Scientist: The target is an LPS glycosyltransferase, with this sequence: MNILVTLNANYLGPLTTMLTSLFLNNPGERFTIYLMHSSIDDGALERLGTYIRRHGSELQIIRVGEGEFEDAPVLMHYTKEMYYRLLAHRFLPPEVDRILYLDPDILVLNAVRPLYETDLDGCLYAACYHDKFSVKEINRIRLMPYDIDYYYNSGVLLMNLELQREQIKEDIIYQFVEKNRSRLVMPDQDILNALYSKKIKPLDETLYNYDARFYLYYKLKTNGQCDMDYVINRTVILHFCGKKKPWSRSYSGKFHALYKHYERLTRRGLQAAELPQATAPEEAPPAPRISAASD

The starting design is a 76-residue minibinder: MTFLEILRELAKEYGLTSVSEEMIEELAQVIEDLLDGDGSKSKEAIVEAAQFLAEVMASRPEAKKLLLAFARYYES

Here is the predicted structure of the unmutated complex.
């Protein structure tokens, strides 16, 4: 199964923890991890690749050159990395027709194969929207002249790369950014929703993009069905949305102990492989988006 | 007054005896969580969060009634 990740060197630690959870909770599966980056040290990538191979999977590096995205509009608080997941189909091998994009601030708790094998039904993506509890973002997009019914989270994307190569036009994305730059809060997520929301197949957020901040909301909404036993036994992707990240000492969220457990397993796996501990930031960089984890 | 204190008083005022203290505590906390996700605690944001949660709780008529009363408390 093909996995896409995009990050800078500061997130190698969280990425390694996420990948550990993926491997441990998907025994017998083989993954090809496509890492799209511009600035990560070759030594760090070699060590990551060694760790991934110890789990029976492989790492493929997609290095974005400095000349890429030269014609792309620049936003004050964002790098060209904001375009990576939207335009990844340009850089991925042409034989890769399907890929699952994952943010690094997640844990994979259960089998991903049912998600990966979802029929895309002619859609460009499959993704989750978090309910209308972030109504401000929907209203902001609709005040731009774009019609959307839902505001999808871009942290988990099943991608139809074959169809994206035919239908996603770089110039249309750049024109959108030029026209709307003063209104963009979560640029990659805002672009996804404004331009492509009608071509996204909706997925169940409690399974495939569970917001770790909203345990009580999910429990109330489902009459107690979506409780802790549900998360542990059924949720596939636990997403640590928000500015506060679970690798920070100040994190106090409901799933902190679970994240610390996978960090410990990762540390032991790296030690057994004689590999150094990867780096992580104390908190997500400040950004005007719906948290680093996209609400 | 905290959201919890206001919800307790409204539940008492409207005689909503099927809404347990645990439910009231959970409703108050979910409203706080919704507002933290939105980044705003204005009266308009509070009313919007309460009305959204009232729709989510439609299968529990007394909880829905409590949340609509909470929204009206902030509209006045």
């Amino acid at each position: 199964m093909n996995i896409l990740v995009t990050l800078n060197a500061n997130y190698l630690g969280p990425l390694t923890t996420m990948l550990t959870s993926l491997f441990l909770n998907n025994p017998g599966e083989r993954f090809t991890i496509y890492l799209m980056h511009s600035s990560i040290d070759d030594g760090a990538l070699e060590r990551l690749g060694t760790y991934i191979r110890r789990h029976g999977s492989e790492l493929q590096i997609i290095r974005v050159g400095e000349g890429e995205f030269e014609d792309a509009p620049v936003l004050m608080h964002y790098t060209k990395e904001m375009y990576y997941r939207l335009l990844a189909h340009r850089f991925l091998p042409p034989e890769v027709d399907r890929i699952l994009y994952l943010d690094p601030d997640i844990l994979v708790l259960n089998a991903v194969r049912p998600l990966y094998e979802t029929d895309l039904d002619g859609c460009l993506y499959a993704a989750c929207y978090h309910d209308k509890f972030s109504v401000k973002e929907i209203n902001r997009i609709r005040l731009m002249p774009y019609d959307i019914d839902y505001y999808y989270n871009s942290g988990v994307l099943l991608m139809n790369l074959e169809l994206q190569r035919e239908q996603i036009k770089e110039d249309i994305i750049y024109q959108f950014v030029e026209k709307n730059r003063s209104r963009l809060v979560m640029p990659d997520q805002d672009i996804l929703n404004a331009l492509y929301s009608k071509k996204i197949k909706p997925l169940d957020e409690t399974l495939y993009n569970y917001d770790a901040r909203f345990y009580l909301y999910y429990k109330l909404k489902t009459n107690g069905q979506c409780d802790m036993d549900y998360v542990i036994n059924r949720t596939v992707i636990l997403h640590f949305c928000g500015k506060k990240k679970p690798w920070s000492r100040s994190y106090s969220g409901k799933f902190h102990a679970l994240y610390k457990h996978y960090e410990r397993l990762t540390r032991r796996g790296l030690q057994a492989a004689e590999l150094p501990q990867a780096t992580a930031p104390e908190e997500a960089p400040p950004a005007p988006r719906i948290s680093a984890a996209s609400d | 007054m905290t959201f919890l204190e206001i919800l307790r008083e409204l539940a008492k005022e409207y005689g909503l005896t099927s809404v347990s203290e645990e439910m009231i505590e959970e409703l108050a906390q979910v409203i706080e969580d919704l507002l933290d996700g939105d980044g705003s605690k204005s009266k308009e944001a509070i009313v919007e969060a309460a009305q959204f949660l009232a729709e989510v709780m439609a299968s529990r008529p007394e909880a829905k009634k409590l949340l609509l009363a909470f929204a009206r408390y902030y509209e006045s």

Where do they meet?

Colleague: The binder's second and third helices cover a largely hydrophobic patch formed by target Phe133, Phe214, Leu216, Tyr217 and Leu220. Charged and polar target residues accompany it, including Asp131, Lys132, Lys136, Lys219, Lys221 and Asn223. All structures and binding effects here are computed, not measured.

Scientist: What does p.Ser59Gly do, in a loop of the binder?

Colleague: The modelled interaction stays about the same. Neither serine nor glycine keeps a steady contact with the target, so the side chain probably contributes little. The starting design remains the incumbent, the best design so far.

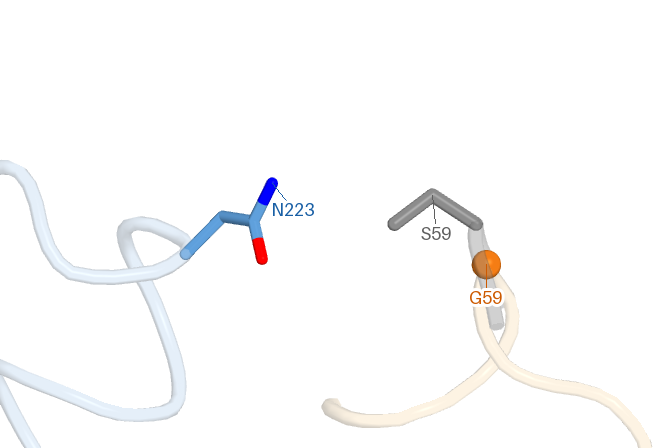
The binder change p.Ser59Gly, with the old residue in gray, the new one in orange and target Asn223 in blue. The close-ups each come from a single predicted structure, whose polar contacts are dashed; the text counts only contacts that most of the models share.

Scientist: And p.Gln29Asn, in helix 2?

Colleague: That makes the modelled interaction much weaker. Gln29 rests against target Leu216, whereas the variant cannot be placed reliably on the target. Asparagine keeps the amide but is a methylene shorter and less suited to a helix, so lost reach or helix stability may be responsible.

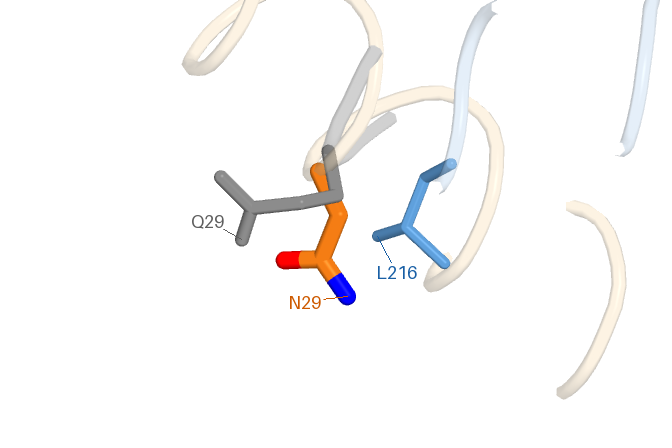
The change p.Gln29Asn beside target Leu216.

Scientist: How about p.Arg60Lys, in the loop?

Colleague: There is no appreciable shift in the modelled interaction. Lysine hydrogen-bonds to target Asn223 just as arginine does, suggesting that either long, flexible donor serves. The incumbent keeps Arg60.

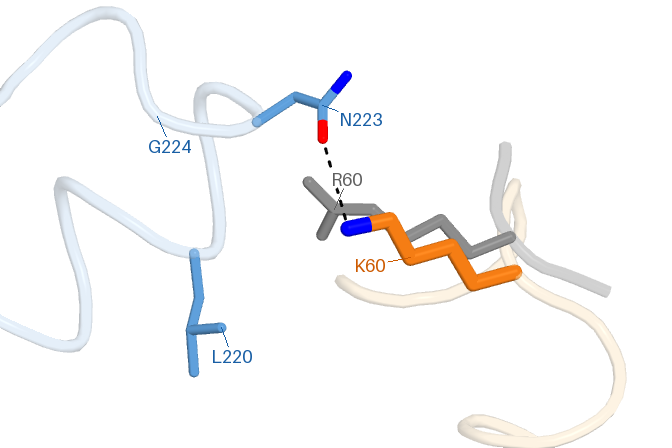
The change p.Arg60Lys with target Leu220, Asn223 and Gly224.

Scientist: What happens with p.Ala49Asp, in helix 3?

Colleague: The modelled interaction gets stronger, and this variant becomes the incumbent. Alanine has no lasting contact, but aspartate forms a salt bridge with target Lys132. Binder Asp38 also pairs with Lys132, and binder Glu48 with target Lys136. Matching these positive charges seems to outweigh the losses, as binder Glu26 parts from target Lys219 and binder Asp33 from target Phe214.

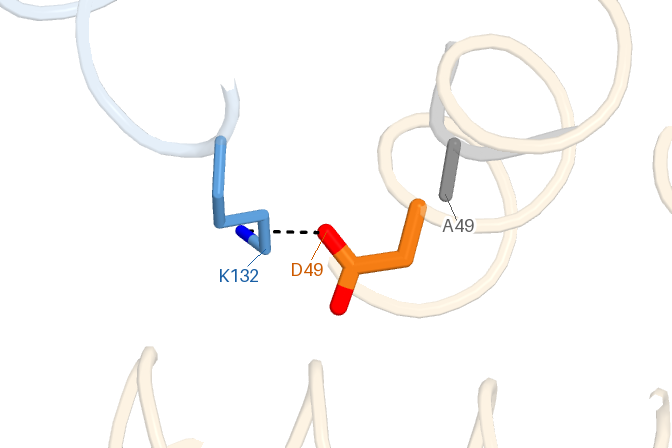
The change p.Ala49Asp beside target Lys132.

Scientist: With Asp49 in place, what does p.Leu34Ala do in helix 2?

Colleague: It leaves the modelled interaction far weaker. Leucine lies against target Lys132 and Phe214, while alanine touches Phe133 instead. The salt bridge from binder Asp49 to Lys132 disappears, as do those to target Lys136. Bulk at position 34 may help hold the neighboring charges in register.

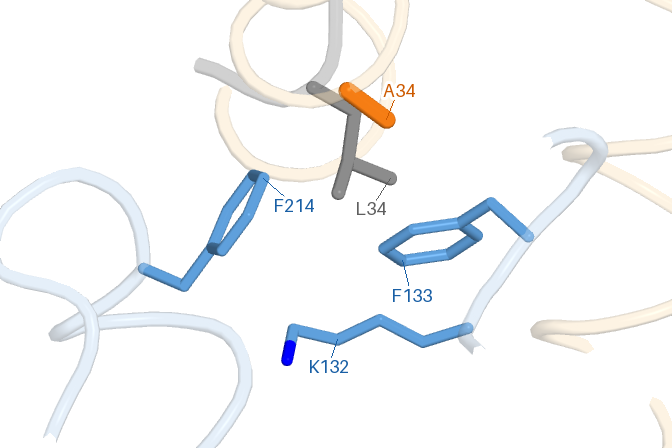
The change p.Leu34Ala among target Lys132, Phe133 and Phe214.

Scientist: What about p.Gln29Pro?

Colleague: The modelled interaction weakens sharply. No dependable bound arrangement emerges to compare with glutamine's contact on target Leu216. Proline lacks the backbone NH needed for helical hydrogen bonding, so it plausibly distorts helix 2.

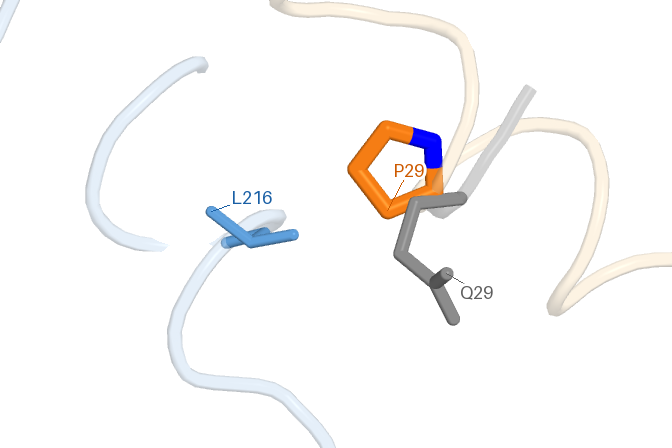
The p.Gln29Pro variant laid onto the earlier design's pose, beside target Leu216.

Scientist: And p.Val30Leu/p.Asp49Glu, spanning helices 2 and 3?

Colleague: Together they give a much weaker modelled interaction. In the incumbent, Val30 nestles among target Leu216, Tyr217 and Leu220, and Asp49 pairs with target Lys132. The variant's placement is uncertain. Both changes preserve chemistry but add length, which a close fit might not tolerate, though neither can be blamed individually.

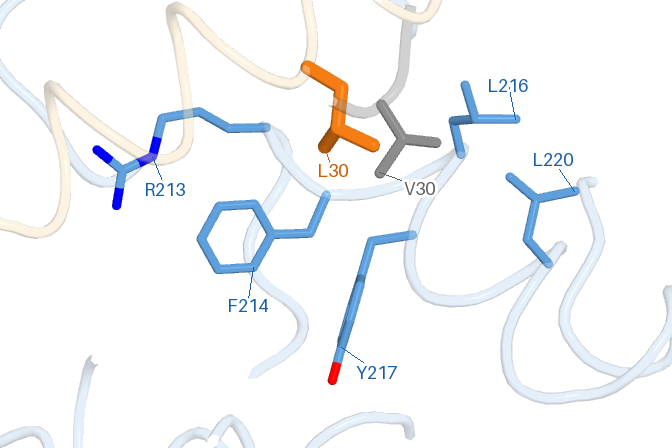
The change p.Val30Leu with target Arg213, Phe214, Leu216, Tyr217 and Leu220.

Scientist: How does p.Asp38Glu fare, in helix 2?

Colleague: The modelled interaction gets weaker. Aspartate forms salt bridges with target Lys132 and Lys136, but glutamate leans on target Phe133 instead. A new backbone hydrogen bond from binder Gly37 to target Arg213 does not make up the difference. The charge is unchanged, so its placement appears to matter.

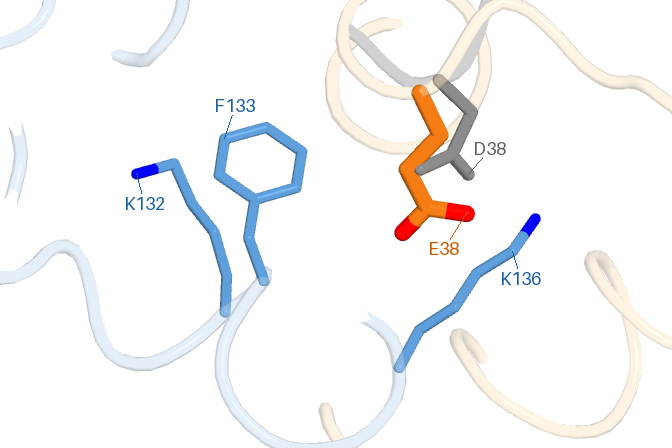
The change p.Asp38Glu with target Lys132, Phe133 and Lys136.

Scientist: What comes of p.Gly37Ala/p.Phe52Tyr, in helices 2 and 3?

Colleague: A stronger modelled interaction, so both changes join Asp49 in the incumbent. Glycine only grazes target Phe133, Arg213 and Phe214, while alanine settles against them, and it generally suits a helix better. Tyrosine keeps phenylalanine's packing with target Lys132 and Tyr217, loses that with Asp131, and adds a hydrogen bond to Tyr217. Elsewhere, binder Glu26 regains target Lys219, while the bridges to target Lys136 and binder Val56's contact with Tyr217 go. Either change, or both, could account for the gain.

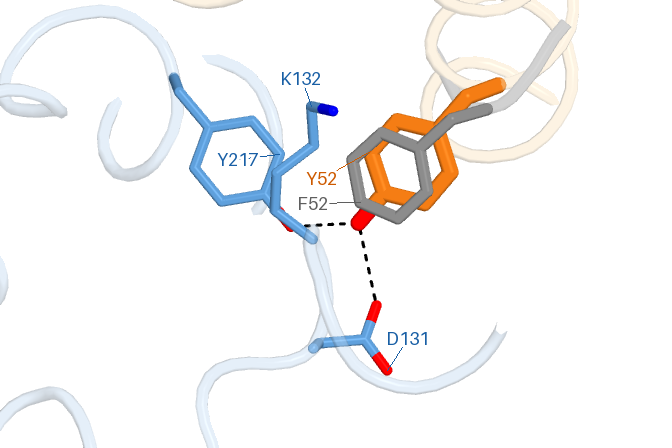
The change p.Phe52Tyr with target Asp131, Lys132 and Tyr217.

Scientist: What does p.Glu26Trp do, in helix 2?

Colleague: The modelled interaction becomes far weaker. Glutamate lays its side chain along target Leu216 and Leu220 and pairs its charge with Lys219. With tryptophan, the binder finds no convincing position. The bulky, neutral ring cannot form that salt bridge and may also crowd the leucines.

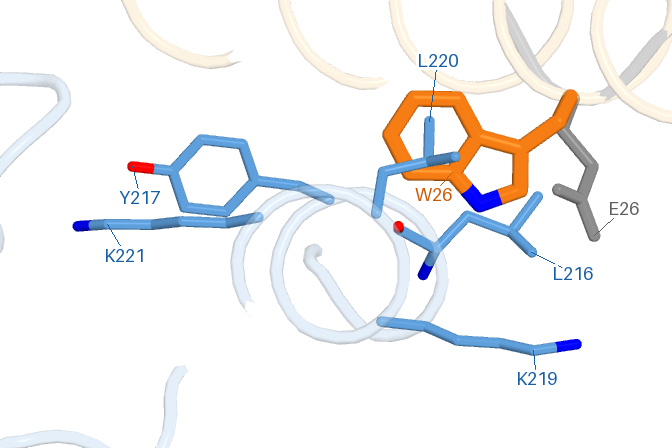
The p.Glu26Trp variant laid onto the earlier design's pose, with target Leu216, Tyr217, Lys219, Leu220 and Lys221.

Scientist: And p.Leu34Asp?

Colleague: It greatly weakens the modelled interaction. Aspartate gains a salt bridge to target Lys132 but gives up leucine's contact with target Phe214. Binder Asp38 switches from Lys132 to target Lys136, and binder Ala37 loses target Phe133. The new acid seems merely to displace an existing partner of Lys132, at the cost of hydrophobic packing.

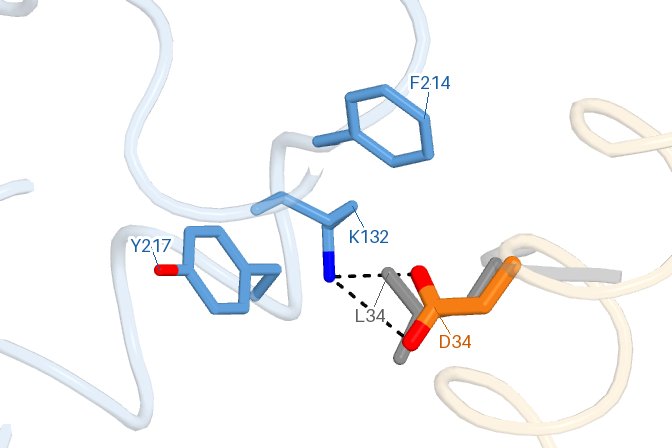
The change p.Leu34Asp with target Lys132, Phe214 and Tyr217.

Scientist: And p.Leu34Phe?

Colleague: Here the modelled interaction gets stronger, and Phe34 is carried into the incumbent. The ring retains leucine's contacts with target Lys132 and Phe214 and also reaches Tyr217. Binder Tyr52 gains a hydrogen bond to the Lys132 backbone and binder Val56 returns to Tyr217, although binder Val30 loses target Leu220. A larger, flat hydrophobe probably fills the space by the target's aromatic rings more completely.

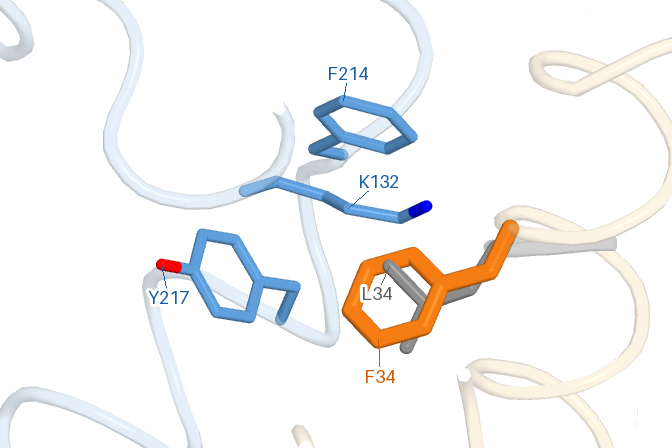
The change p.Leu34Phe with target Lys132, Phe214 and Tyr217.

Scientist: What about the neighboring change, p.Asp33Gln?

Colleague: The modelled interaction comes out much weaker. Aspartate only skims target Arg213 and Phe214, and glutamine is similarly glancing while extending to Leu216 and Tyr217, so these contacts do not explain the drop. Farther off, binder Asp38 and Asp49 lose their bridges to target Lys132, binder Glu48 and Asp49 meet target Ser134, and binder Ala37 leaves Arg213. The effect may therefore be indirect.

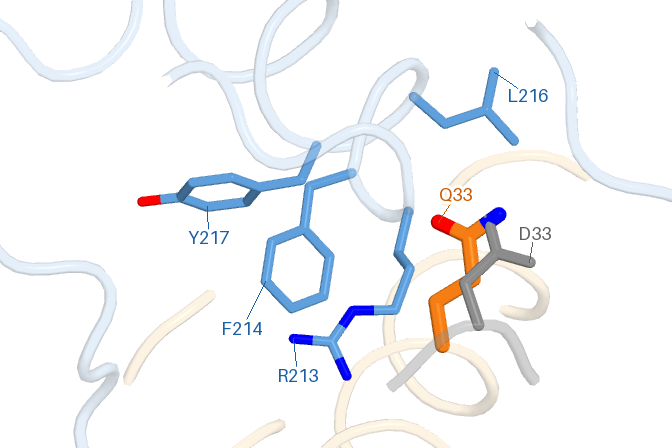
The change p.Asp33Gln with target Arg213, Phe214, Leu216 and Tyr217.

Scientist: How does p.Ala37Leu/p.Tyr52Asn compare with the incumbent?

Colleague: Its modelled interaction is far weaker. Leucine touches target Arg213 and Phe214, just as alanine does. Asparagine contacts only target Phe133, giving up tyrosine's packing with Asp131, Lys132 and Tyr217 along with its hydrogen bonds. Binder Leu27 and Val30 pick up target Leu220 without rescuing the variant. Losing the ring is a plausible cause, but its effect cannot be separated from the added bulk at position 37.

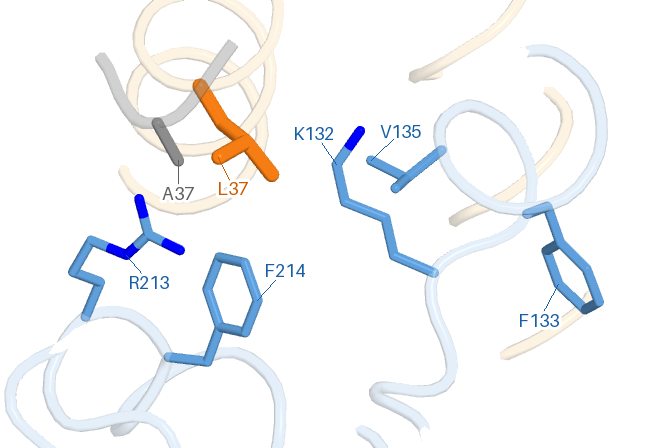
The change p.Ala37Leu with target Lys132, Phe133, Val135, Arg213 and Phe214.

Scientist: What happens with p.Phe34Val?

Colleague: The modelled interaction weakens a great deal. Valine keeps target Phe214 and picks up Phe133, but loses phenylalanine's contacts with Lys132 and Tyr217. Lys132 also loses its salt bridges to binder Asp38 and Asp49 and its backbone hydrogen bond to binder Tyr52. As with alanine, a small hydrophobe seems unable to support the surrounding polar network.

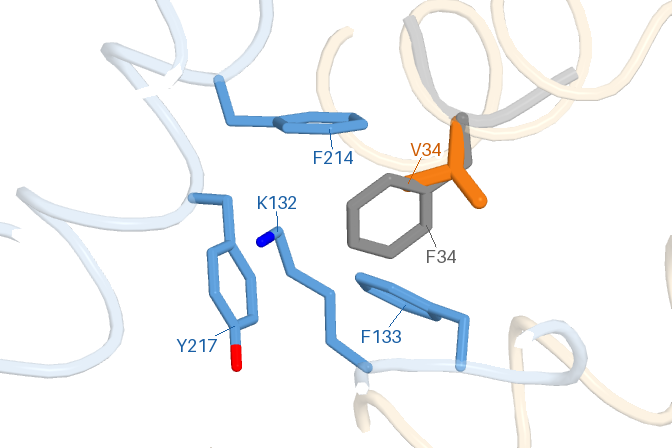
The change p.Phe34Val with target Lys132, Phe133, Phe214 and Tyr217.

Scientist: Which design is best overall?

Colleague: The one carrying p.Leu34Phe/p.Gly37Ala/p.Ala49Asp/p.Phe52Tyr. Its modelled interaction is much stronger than the starting design's, and its interface is predicted with confidence.

Its sequence is: MTFLEILRELAKEYGLTSVSEEMIEELAQVIEDFLDADGSKSKEAIVEDAQYLAEVMASRPEAKKLLLAFARYYES

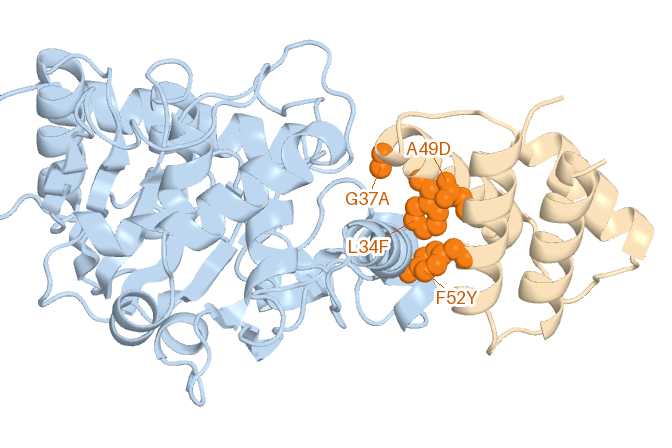
The whole final complex, with the target in pale blue, the binder in pale orange and the side chains that differ from the start as orange spheres.

Scientist: So what does this target want from a binder?

Colleague: The predictions favor an aromatic center with precisely placed acids around it. Binder position 34 does best with a large hydrophobe, phenylalanine, spanning target Lys132, Phe214 and Tyr217. Tyrosine at 52 and alanine at 37 are favored as a pair, the first packing and hydrogen-bonding at Lys132 and Tyr217, the second resting on target Arg213 and Phe214. Aspartates at 38 and 49 suit the charge of Lys132.

Along helix 2, the predictions favor keeping Glu26, Gln29 and Val30 against the target helix bearing Leu216, with Glu26 paired to target Lys219, and keeping Asp33 despite its slight contact. Binder Met23, Val56 and Met57 add hydrophobic packing and Asp36 pairs with target Lys244, though no variant tests them. The binder loop is more tolerant, accepting glycine at 59 and lysine at 60.

The changes they disfavor are a small or acidic residue at 34, asparagine or proline at 29, tryptophan at 26, glutamine at 33 and glutamate at 38, along with the combinations p.Val30Leu/p.Asp49Glu and p.Ala37Leu/p.Tyr52Asn. Even conservative changes can weaken predicted binding here, so side-chain length deserves as much care as charge.